The target was the chaperone NapD from Paracoccaceae, a small protein known for binding the signal peptide of the nitrate reductase NapA; the sequence used may be one domain of it.

Target sequence: MTDELHIASFALRCDPAQTGDLLAALRALPGVTIGTEDAASGKAVVVMEAPDDRTITRTLAEIQLMPGVVNAALVYQHILNTDELTTTEGSPT

The binder was a nanobody of 115 residues, numbered here straight along the chain rather than by an antibody scheme.

Starting binder sequence: QVQLQESGGGLVQPGGSLRLSCAASGSISSDSIMGWYRQPPGKQREWVATINGKGRPVYADSVKGRFAISRDNAKNTVYLQMNDLKPEDTAVYYCNAFDRYDTSWGQGTQVTVSS

The predicted pose of the binder on its target:
Amino acid sequence: MTDELHIASFALRCDPAQTGDLLAALRALPGVTIGTEDAASGKAVVVMEAPDDRTITRTLAEIQLMPGVVNAALVYQHILNTDELTTTEGSPT
Amino acid sequence: QVQLQESGGGLVQPGGSLRLSCAASGSISSDSIMGWYRQPPGKQREWVATINGKGRPVYADSVKGRFAISRDNAKNTVYLQMNDLKPEDTAVYYCNAFDRYDTSWGQGTQVTVSS
């Protein structure tokens, strides 16, 4: 029952001629969804949920090698921990 | 506009060692992800190792235990220590840097493992 959920988003720049096939391949990856896309400009934002930062890093390395990917950037990362609903991190400020 | 320059490639005998370096010019974020990829003769480029801004490495199974990636943030440099080299490690090795704005690739350095 140990549950960390790592959420990351990647901004991709893609060859417009290959963006359709690329998006289909991305949707087939476990834990990956397409947040936004603009096929005409070859831009997409990919959101990934993973159990740890190693999985995020490995998946990003694989995405960078997929046909049609020109550029990738890690835009956002957040960690959810289901056992920390009452954490005291919210100090008064 | 980050530019990456690899060095340290060469010809080495099986069982030998090489240390690759990749120096980044320009500003690189401390939370960047840097790594090494390689392209064997006649094959597609494949991932070798990656290190995040906190210094946590991840390796491909084929090099785990033989290769060690490290980075020196003060010098904007990533290293790949390659030990117990095998003919299968022969490839052009590419440095990669990835941050929140862009991805950069080096031009590559040749590593040849042959008797």
């Amino acid at each position: 029952m140990t549950d960390e959920l790592h959420i990351a988003s990647f901004a991709l720049r893609c060859d417009p001629a290959q963006t359709g096939d690329l998006l289909a391949a991305l949707r087939a990856l476990p834990g990956v969804t397409i947040g936004t896309e603009d096929a005409a400009s070859g831009k997409a934002v990919v959101v990934m949920e993973a159990p740890d930062d190693r999985t995020i890093t490995r998946t990003l390395a694989e995405i960078q090698l997929m046909p049609g990917v020109v550029n990738a950037a890690l835009v956002y990362q957040h960690i959810l921990n289901t056992d920390e609903l009452t954490t005291t991190e919210g100090s008064p400020t | 506009q980050v530019q990456l320059q690899e060095s340290g490639g060469g010809l080495v005998q099986p069982g030998g060692s090489l240390r690759l370096s990749c120096a980044a010019s320009g500003s690189i974020s401390s939370d960047s992800i840097m790594g090494w990829y390689r392209q064997p003769p006649g094959k597609q480029r494949e991932w070798v190792a990656t290190i995040n801004g906190k210094g946590r490495p991840v390796y491909a199974d084929s090099v785990k235990g033989r290769f060690a990636i490290s980075r020196d943030n003060a010098k904007n440099t990533v290293y790949l220590q390659m030990n117990d080299l095998k003919p299968e490690d022969t490839a052009v090795y590419y440095c990669n840097a990835f941050d929140r704005y862009d991805t950069s690739w080096g031009q590559g350095t040749q590593v040849t493992v042959s008797s």

The starting design sat across a helix of the target and the edge of a neighbouring strand. From the nanobody framework, Tyr37 packed on target Ala61 and Leu65 and hydrogen-bonded to Gln64, Arg45 packed on Leu65, and Trp47 covered Arg58 and Ala61. In CDR2, Thr50 packed on target Thr57, Val58 on Arg54, and Arg56 formed a salt bridge with Asp53. In CDR3, Asn96 hydrogen-bonded to Gln64, Phe98 lay on Leu60, Ala72, Ala73 and Leu74, and both Asp102 and Thr103 hydrogen-bonded to Asn71. The structures and the direction of each change in binding were computed, and no measurement has confirmed them. Each candidate below was built on the incumbent, the best design up to that point.

The first candidate carried T103V, in CDR3. The binder's Thr103 made two hydrogen bonds to target Asn71, one from its backbone and one from its side chain. On this prediction, T103V would make binding far weaker, and the starting design remained the incumbent. The model did not settle on a reliable placement for the variant, so no new contacts could be read. Valine is close to threonine in size but has no hydroxyl, so the lost side-chain hydrogen bond is the likely reason.

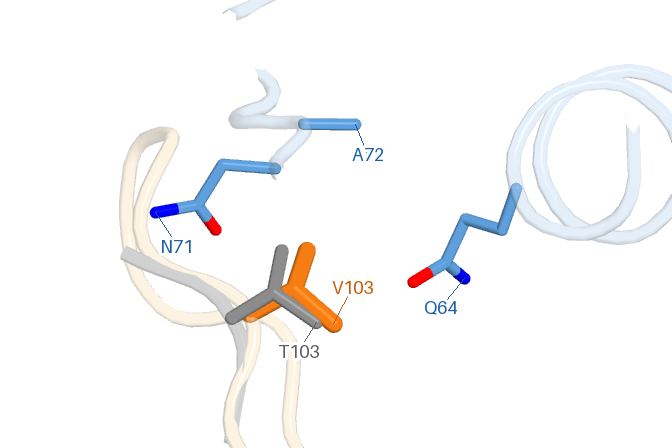
T103V laid onto the earlier design's pose, with the old side chain in gray, the new one in orange and target residues Gln64, Asn71 and Ala72 in blue. These views use one predicted model apiece and draw its polar contacts as dashes; only those that persist from model to model count as bonds in the text.

The next candidate carried R56D, in CDR2. Arg56 of the binder held the salt bridge with target Asp53. Relative to the incumbent, R56D was predicted to weaken the association with the target, and it was not carried forward. Again the modelled placement was too uncertain to give contacts. The substitution would set one negative charge against another, and that repulsion probably counted against it.

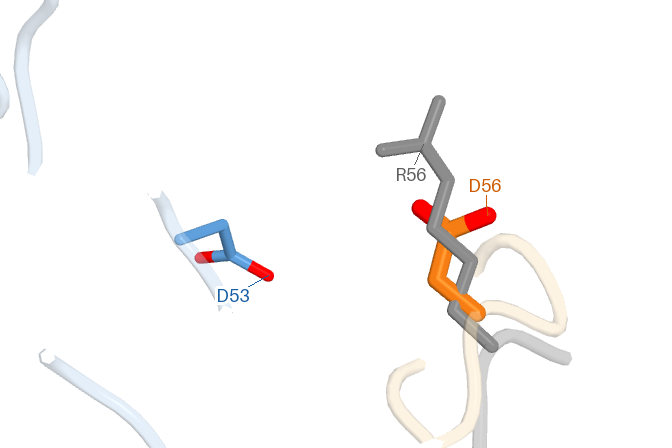
R56D, shown with target residue Asp53.

Attention moved to CDR1 with I33F. Ile33 made only light contact with target Leu60 and Leu74. Binding by the I33F candidate was predicted to surpass that of the incumbent by a wide margin, and it became the new incumbent. Phe33 now packed on Thr57 and Leu60, while the side chain of Tyr37 exchanged its hydrogen bond to Gln64 for one to the backbone of Ala61. The larger aromatic side chain probably covered more of the helix surface than isoleucine had.

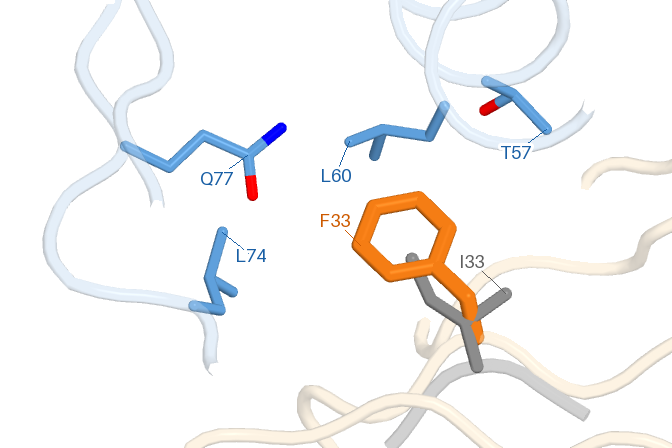
I33F, shown with target residues Thr57, Leu60, Leu74 and Gln77.

With Phe33 in place, R56F was tried. Arg56 still paired with target Asp53 through a salt bridge. In this model, R56F appeared to leave the candidate worse at binding the target, and the incumbent stood. Phe56 packed on Asp53 and Arg54; elsewhere Tyr37 regained a hydrogen bond to Gln64, and the binder's Asp61 formed a salt bridge with target Arg58. Those gains evidently did not make up the difference in the prediction, perhaps because an uncharged ring cannot pair with the acid at Asp53.

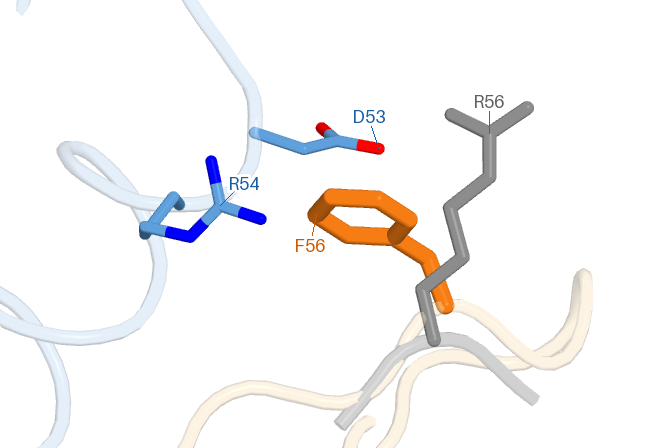
R56F, shown with target residues Asp53 and Arg54.

The same position was then given a different basic residue, R56K. The residue being replaced, Arg56, had its salt bridge with Asp53 as before. The R56K change was predicted to hurt binding, so the incumbent was kept. Lys56 only grazed Asp53, with no salt bridge seen, and Phe98 lost its packing on Ala72, Ala73 and Leu74. Positive charge alone seems not to have been enough here; the shorter lysine may have paired less well with the acid, though the loosened Phe98 could also have contributed.

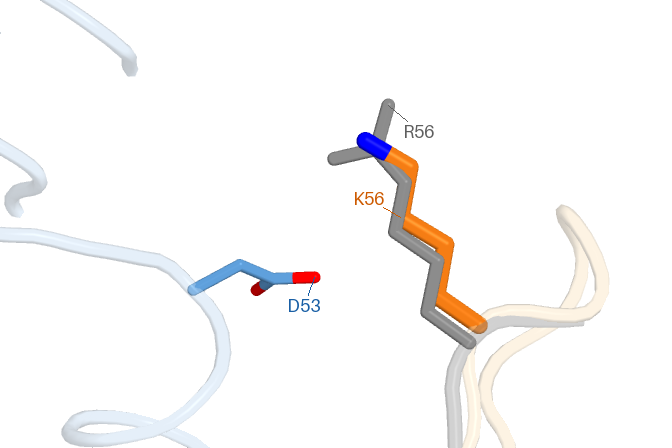
R56K, shown with target residue Asp53.

F98R came next, in CDR3. Phe98 packed on target Leu60, Ala72, Ala73 and Leu74, a largely nonpolar patch. F98R was predicted to leave the nanobody a far weaker binder, and the incumbent was unchanged. No trustworthy placement emerged, so its contacts are unknown. The likely trouble is a charged side chain where the surroundings are mostly greasy.

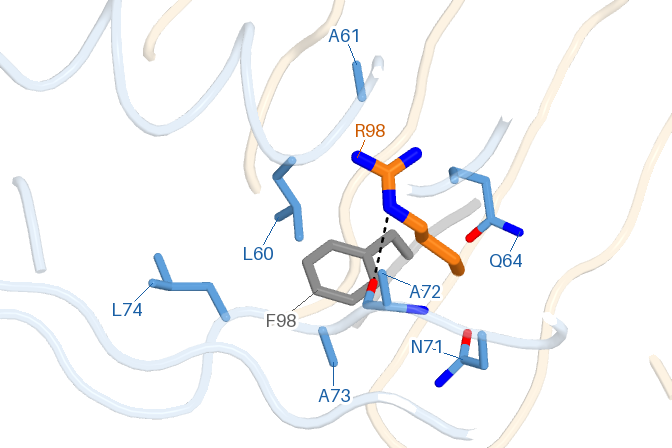
F98R, shown with target residues Leu60, Ala61, Gln64, Asn71, Ala72, Ala73 and Leu74.

Further along CDR3, the candidate was D102G. Asp102 had hydrogen-bonded to Asn71 in the starting design, but in the incumbent it made only slight contact with target Asn71, Ala72 and Ala73. On this prediction, D102G would make binding stronger, and it was carried forward together with Phe33. Gly102 stayed lightly in touch with the same three residues, so the contacts do not explain the gain. Removing a negative charge that had no clear partner may have helped, but that is only a possibility.

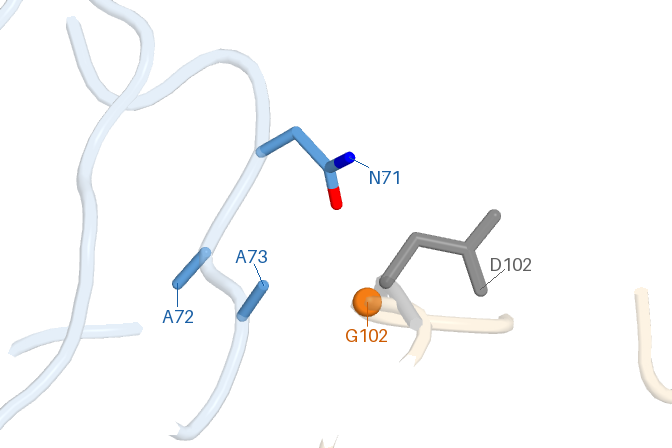
D102G, shown with target residues Asn71, Ala72 and Ala73.

F33N returned to CDR1. Phe33 by now packed on target Thr57, Leu60 and Gln77. Relative to the incumbent, F33N was predicted to weaken the association with the target, and it was set aside. Asn33 kept only a slight contact with Leu60. Arg56 gained packing on Arg54, while Tyr37 lost its packing on Gln64. A smaller, polar side chain probably could not replace the coverage that the phenylalanine gave.

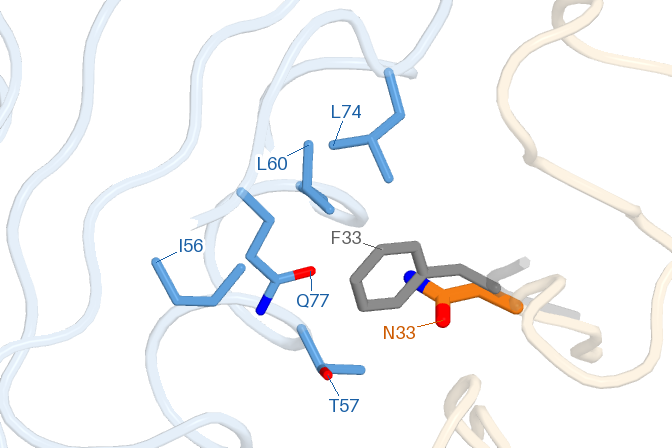
F33N, shown with target residues Ile56, Thr57, Leu60, Leu74 and Gln77.

R100G was tried in CDR3. Arg100 lay at the margin, with light contacts to target Ala73 and Leu74. Binding by the R100G candidate was predicted to trail that of the incumbent, which was retained. Gly100 showed the same light contacts, so the contact picture offers no explanation for the loss.

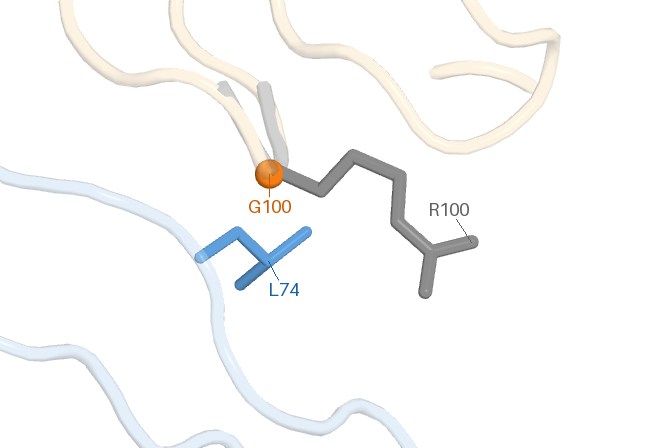
R100G, shown with target residue Leu74.

Another aromatic was then placed in CDR1 by F33W. Phe33 was still packed on Thr57, Leu60 and Gln77. In this model, F33W appeared to leave the candidate worse at binding the target, and the incumbent stayed. Trp33 packed on Thr57 and Leu60 but not on Gln77, and Tyr37 lost both its hydrogen bond to the backbone of Ala61 and its packing on Gln64. The bulkier side chain may have been too large to sit here without disturbing its neighbours.

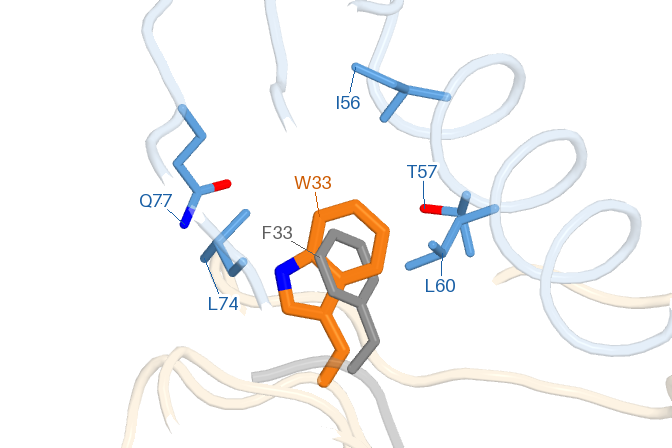
F33W, shown with target residues Ile56, Thr57, Leu60, Leu74 and Gln77.

Two residues earlier in the same loop, D31Y was examined. Asp31 made slight contacts with target Leu74 and Gln77. The D31Y change was predicted to hurt binding, and the incumbent was left as it was. Tyr31 kept a slight contact with Leu74 and lost the one with Gln77. So small a difference does not clearly account for the result.

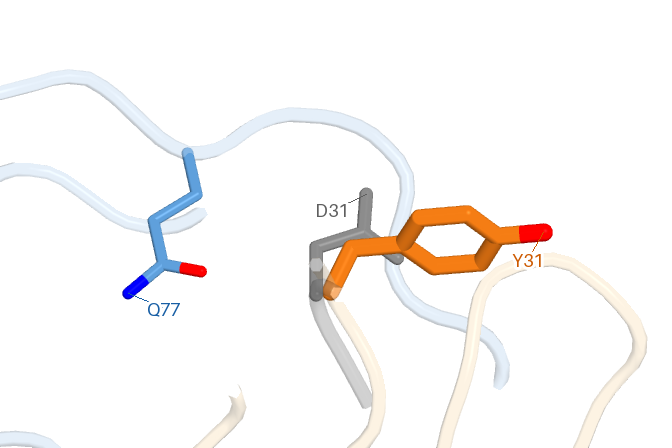
D31Y, shown with target residue Gln77.

The next candidate carried F98I. In the incumbent, Phe98 packed on target Phe10, Leu60, Ala72, Ala73 and Leu74. F98I was predicted to leave the nanobody a stronger binder, and it became the incumbent, joining Phe33 and Gly102. Ile98 packed on Phe10, Leu60, Gln64 and Ala72. Around it, Asp31 gained packing on Leu74, Phe33 on Phe10 and Thr103 on Asn71, while Tyr37 gave up its hydrogen bond to the backbone of Ala61. A smaller side chain that was still nonpolar may have let the neighbouring residues settle closer.

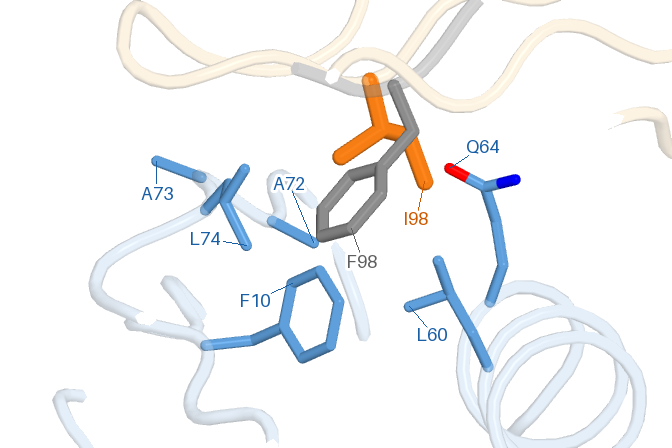
F98I, shown with target residues Phe10, Leu60, Gln64, Ala72, Ala73 and Leu74.

Y101I followed in CDR3. Tyr101 had only a slight contact with target Ala73. On this prediction, Y101I would make binding no different, so the incumbent was kept. Ile101 touched Ala73 just as lightly. With so little contact on either side of the change, the side chain probably mattered little.

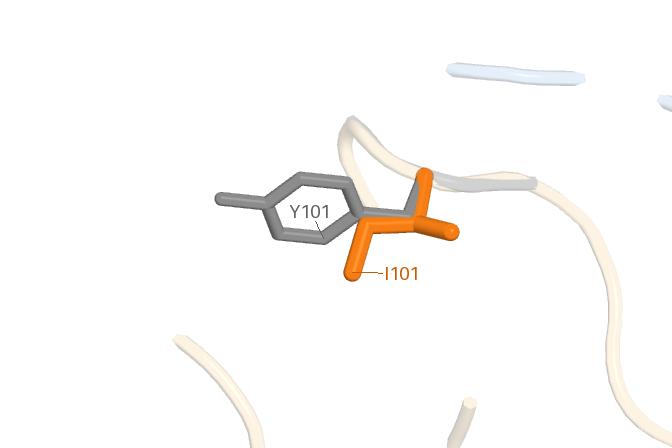
Y101I, with no target residue close enough to be drawn.

In CDR2, V58A trimmed a side chain. Val58 packed on target Arg54, Thr57 and Arg58. Relative to the incumbent, V58A was not predicted to alter the association with the target appreciably, and it was not adopted. Ala58 still packed on Arg54 and Thr57 but no longer on Arg58, and Phe33 lost its packing on Thr57. The smaller nonpolar residue probably preserved enough of the local contact.

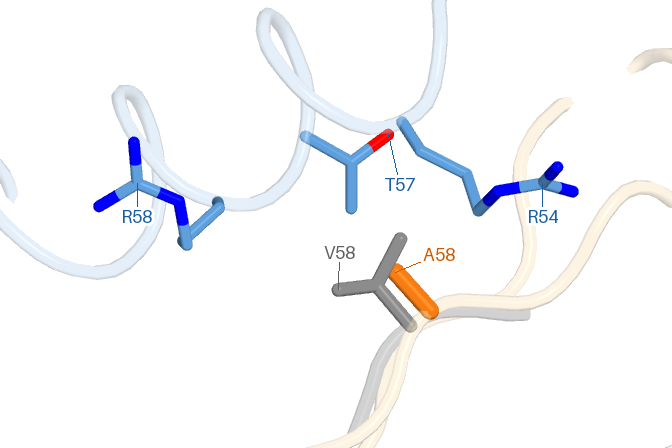
V58A, shown with target residues Arg54, Thr57 and Arg58.

F33S went back to CDR1. Phe33 now packed on target Phe10, Thr57, Leu60 and Gln77. Binding by the F33S candidate was predicted to trail that of the incumbent by a wide margin, and the incumbent held. Ser33 had no lasting contact with the target. Asp31 lost its packing on Leu74 and its backbone hydrogen bond to Gln77, and Ile98 lost Phe10 while gaining Ala73. Serine is probably too small and too polar to fill the space left by the ring.

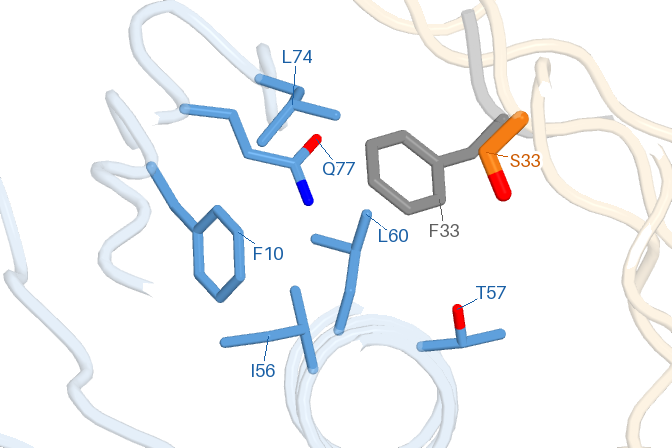
F33S, shown with target residues Phe10, Ile56, Thr57, Leu60, Leu74 and Gln77.

F33L placed a nonpolar but non-aromatic residue at the same site, where Phe33 had the same four packing partners. In this model, F33L appeared to leave the candidate worse at binding the target, and the incumbent remained. Leu33 packed on Leu60 and Leu74 only. Asp31 again lost Leu74 and its backbone hydrogen bond to Gln77, and Val58 lost its packing on Arg58. Leucine is nonpolar, but it probably lacked the breadth of the aromatic ring.

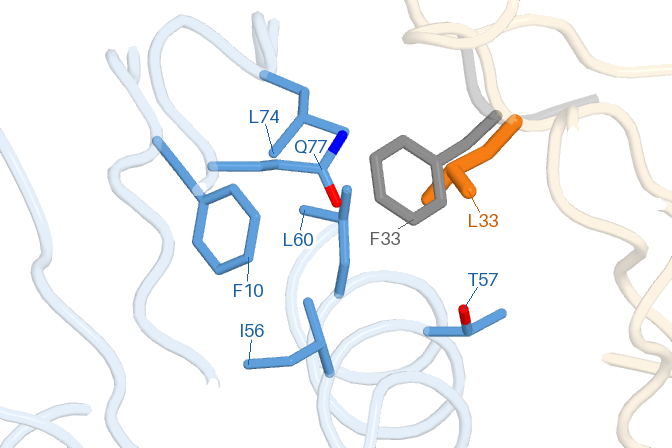
F33L, shown with target residues Phe10, Ile56, Thr57, Leu60, Leu74 and Gln77.

In CDR3, D99K reversed a charge. Asp99 met target Leu74 through a hydrogen bond between the two backbones. The D99K change was predicted to hurt binding, and the incumbent was not replaced. Lys99 kept that backbone bond, but Asp31 lost its backbone hydrogen bond to Gln77. That loss may be part of the reason; the contacts of residue 99 itself do not show one.

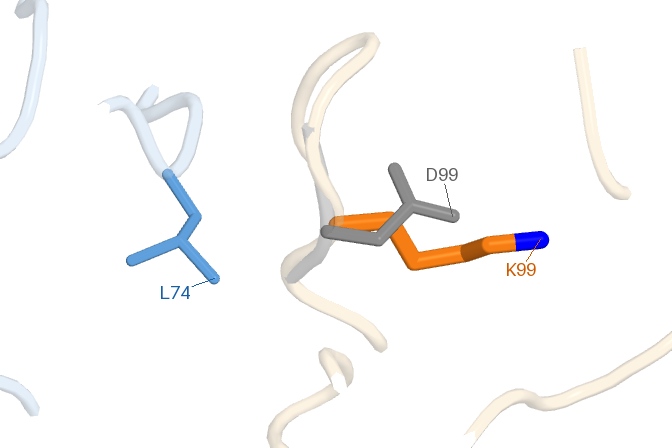
D99K, shown with target residue Leu74.

Y101R put a charged residue where Tyr101 had lightly touched target Ala73. Y101R was predicted to leave the nanobody an equally good binder, and the incumbent was retained. Arg101 made no lasting contact with the target. The side chain probably lay too far from the surface for its charge to matter much.

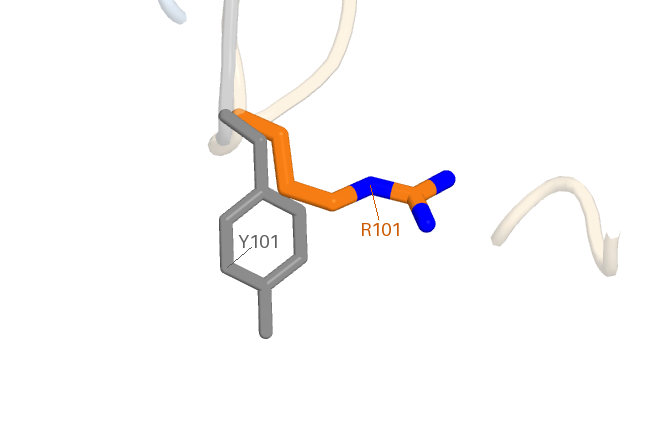
Y101R, with no target residue close enough to be drawn.

The last candidate carried Y59K, beside CDR2's contact residues. Tyr59 made a slight contact with target Arg58. On this prediction, Y59K would make binding no different, and the incumbent stood. Lys59 touched Arg58 just as slightly. Although the two share a positive charge, the contact was probably too marginal for that to cost much.

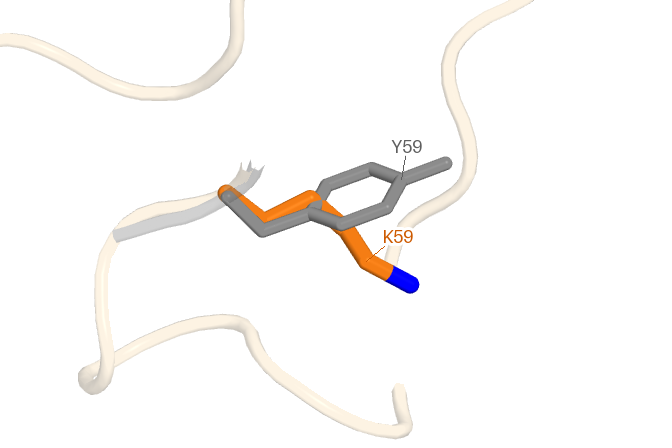
Y59K, with no target residue close enough to be drawn.

The best design overall was therefore the incumbent set by F98I, carrying I33F, D102G and F98I. It was predicted to bind far more strongly than the starting design, and its modelled interface was a confident one.

Final binder sequence: QVQLQESGGGLVQPGGSLRLSCAASGSISSDSFMGWYRQPPGKQREWVATINGKGRPVYADSVKGRFAISRDNAKNTVYLQMNDLKPEDTAVYYCNAIDRYGTSWGQGTQVTVSS

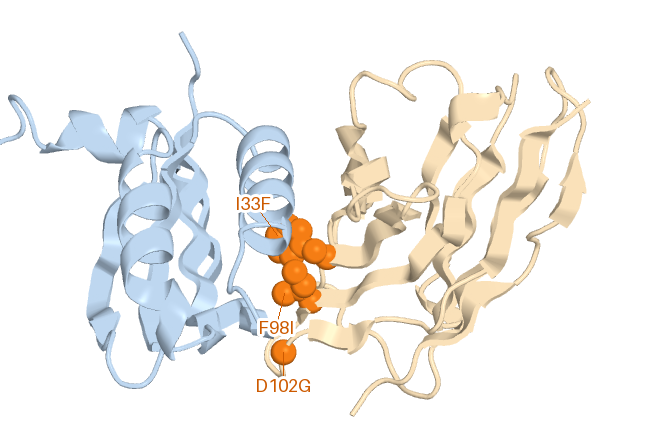
The whole final complex, with the target in pale blue, the binder in pale orange and the side chains that differ from the start as orange spheres.

For this target, the predictions favored phenylalanine at binder position 33, where it packed on Phe10, Thr57, Leu60 and Gln77. Isoleucine, leucine, tryptophan, asparagine and serine all ranked below it, which points to an aromatic side chain of moderate size. At position 98 they favored a nonpolar residue against Phe10, Leu60 and Ala72, with isoleucine ahead of phenylalanine and arginine strongly disfavored.

Position 56 called for arginine, paired with target Asp53; lysine, phenylalanine and aspartate all ranked lower. At position 103, threonine was favored for its hydrogen bonds to Asn71, and valine was a costly replacement. Glycine was favored over aspartate at 102, though the contacts left the reason open. Asp31, Asp99 and Arg100 were also best left alone in the single substitutions tried, for reasons only partly visible or not visible at all.

Positions 59 and 101 accepted the changes tried with little predicted effect, as did the trimming of Val58 to alanine, so they offered little leverage. Tyr37, Arg45, Trp47, Thr50, Asn52 and Asn96 also touched the target in the final model, but none was varied, so their importance is untested. The predictions advise against placing charge in the nonpolar patch under residue 98, acid opposite Asp53, or a small polar residue at position 33.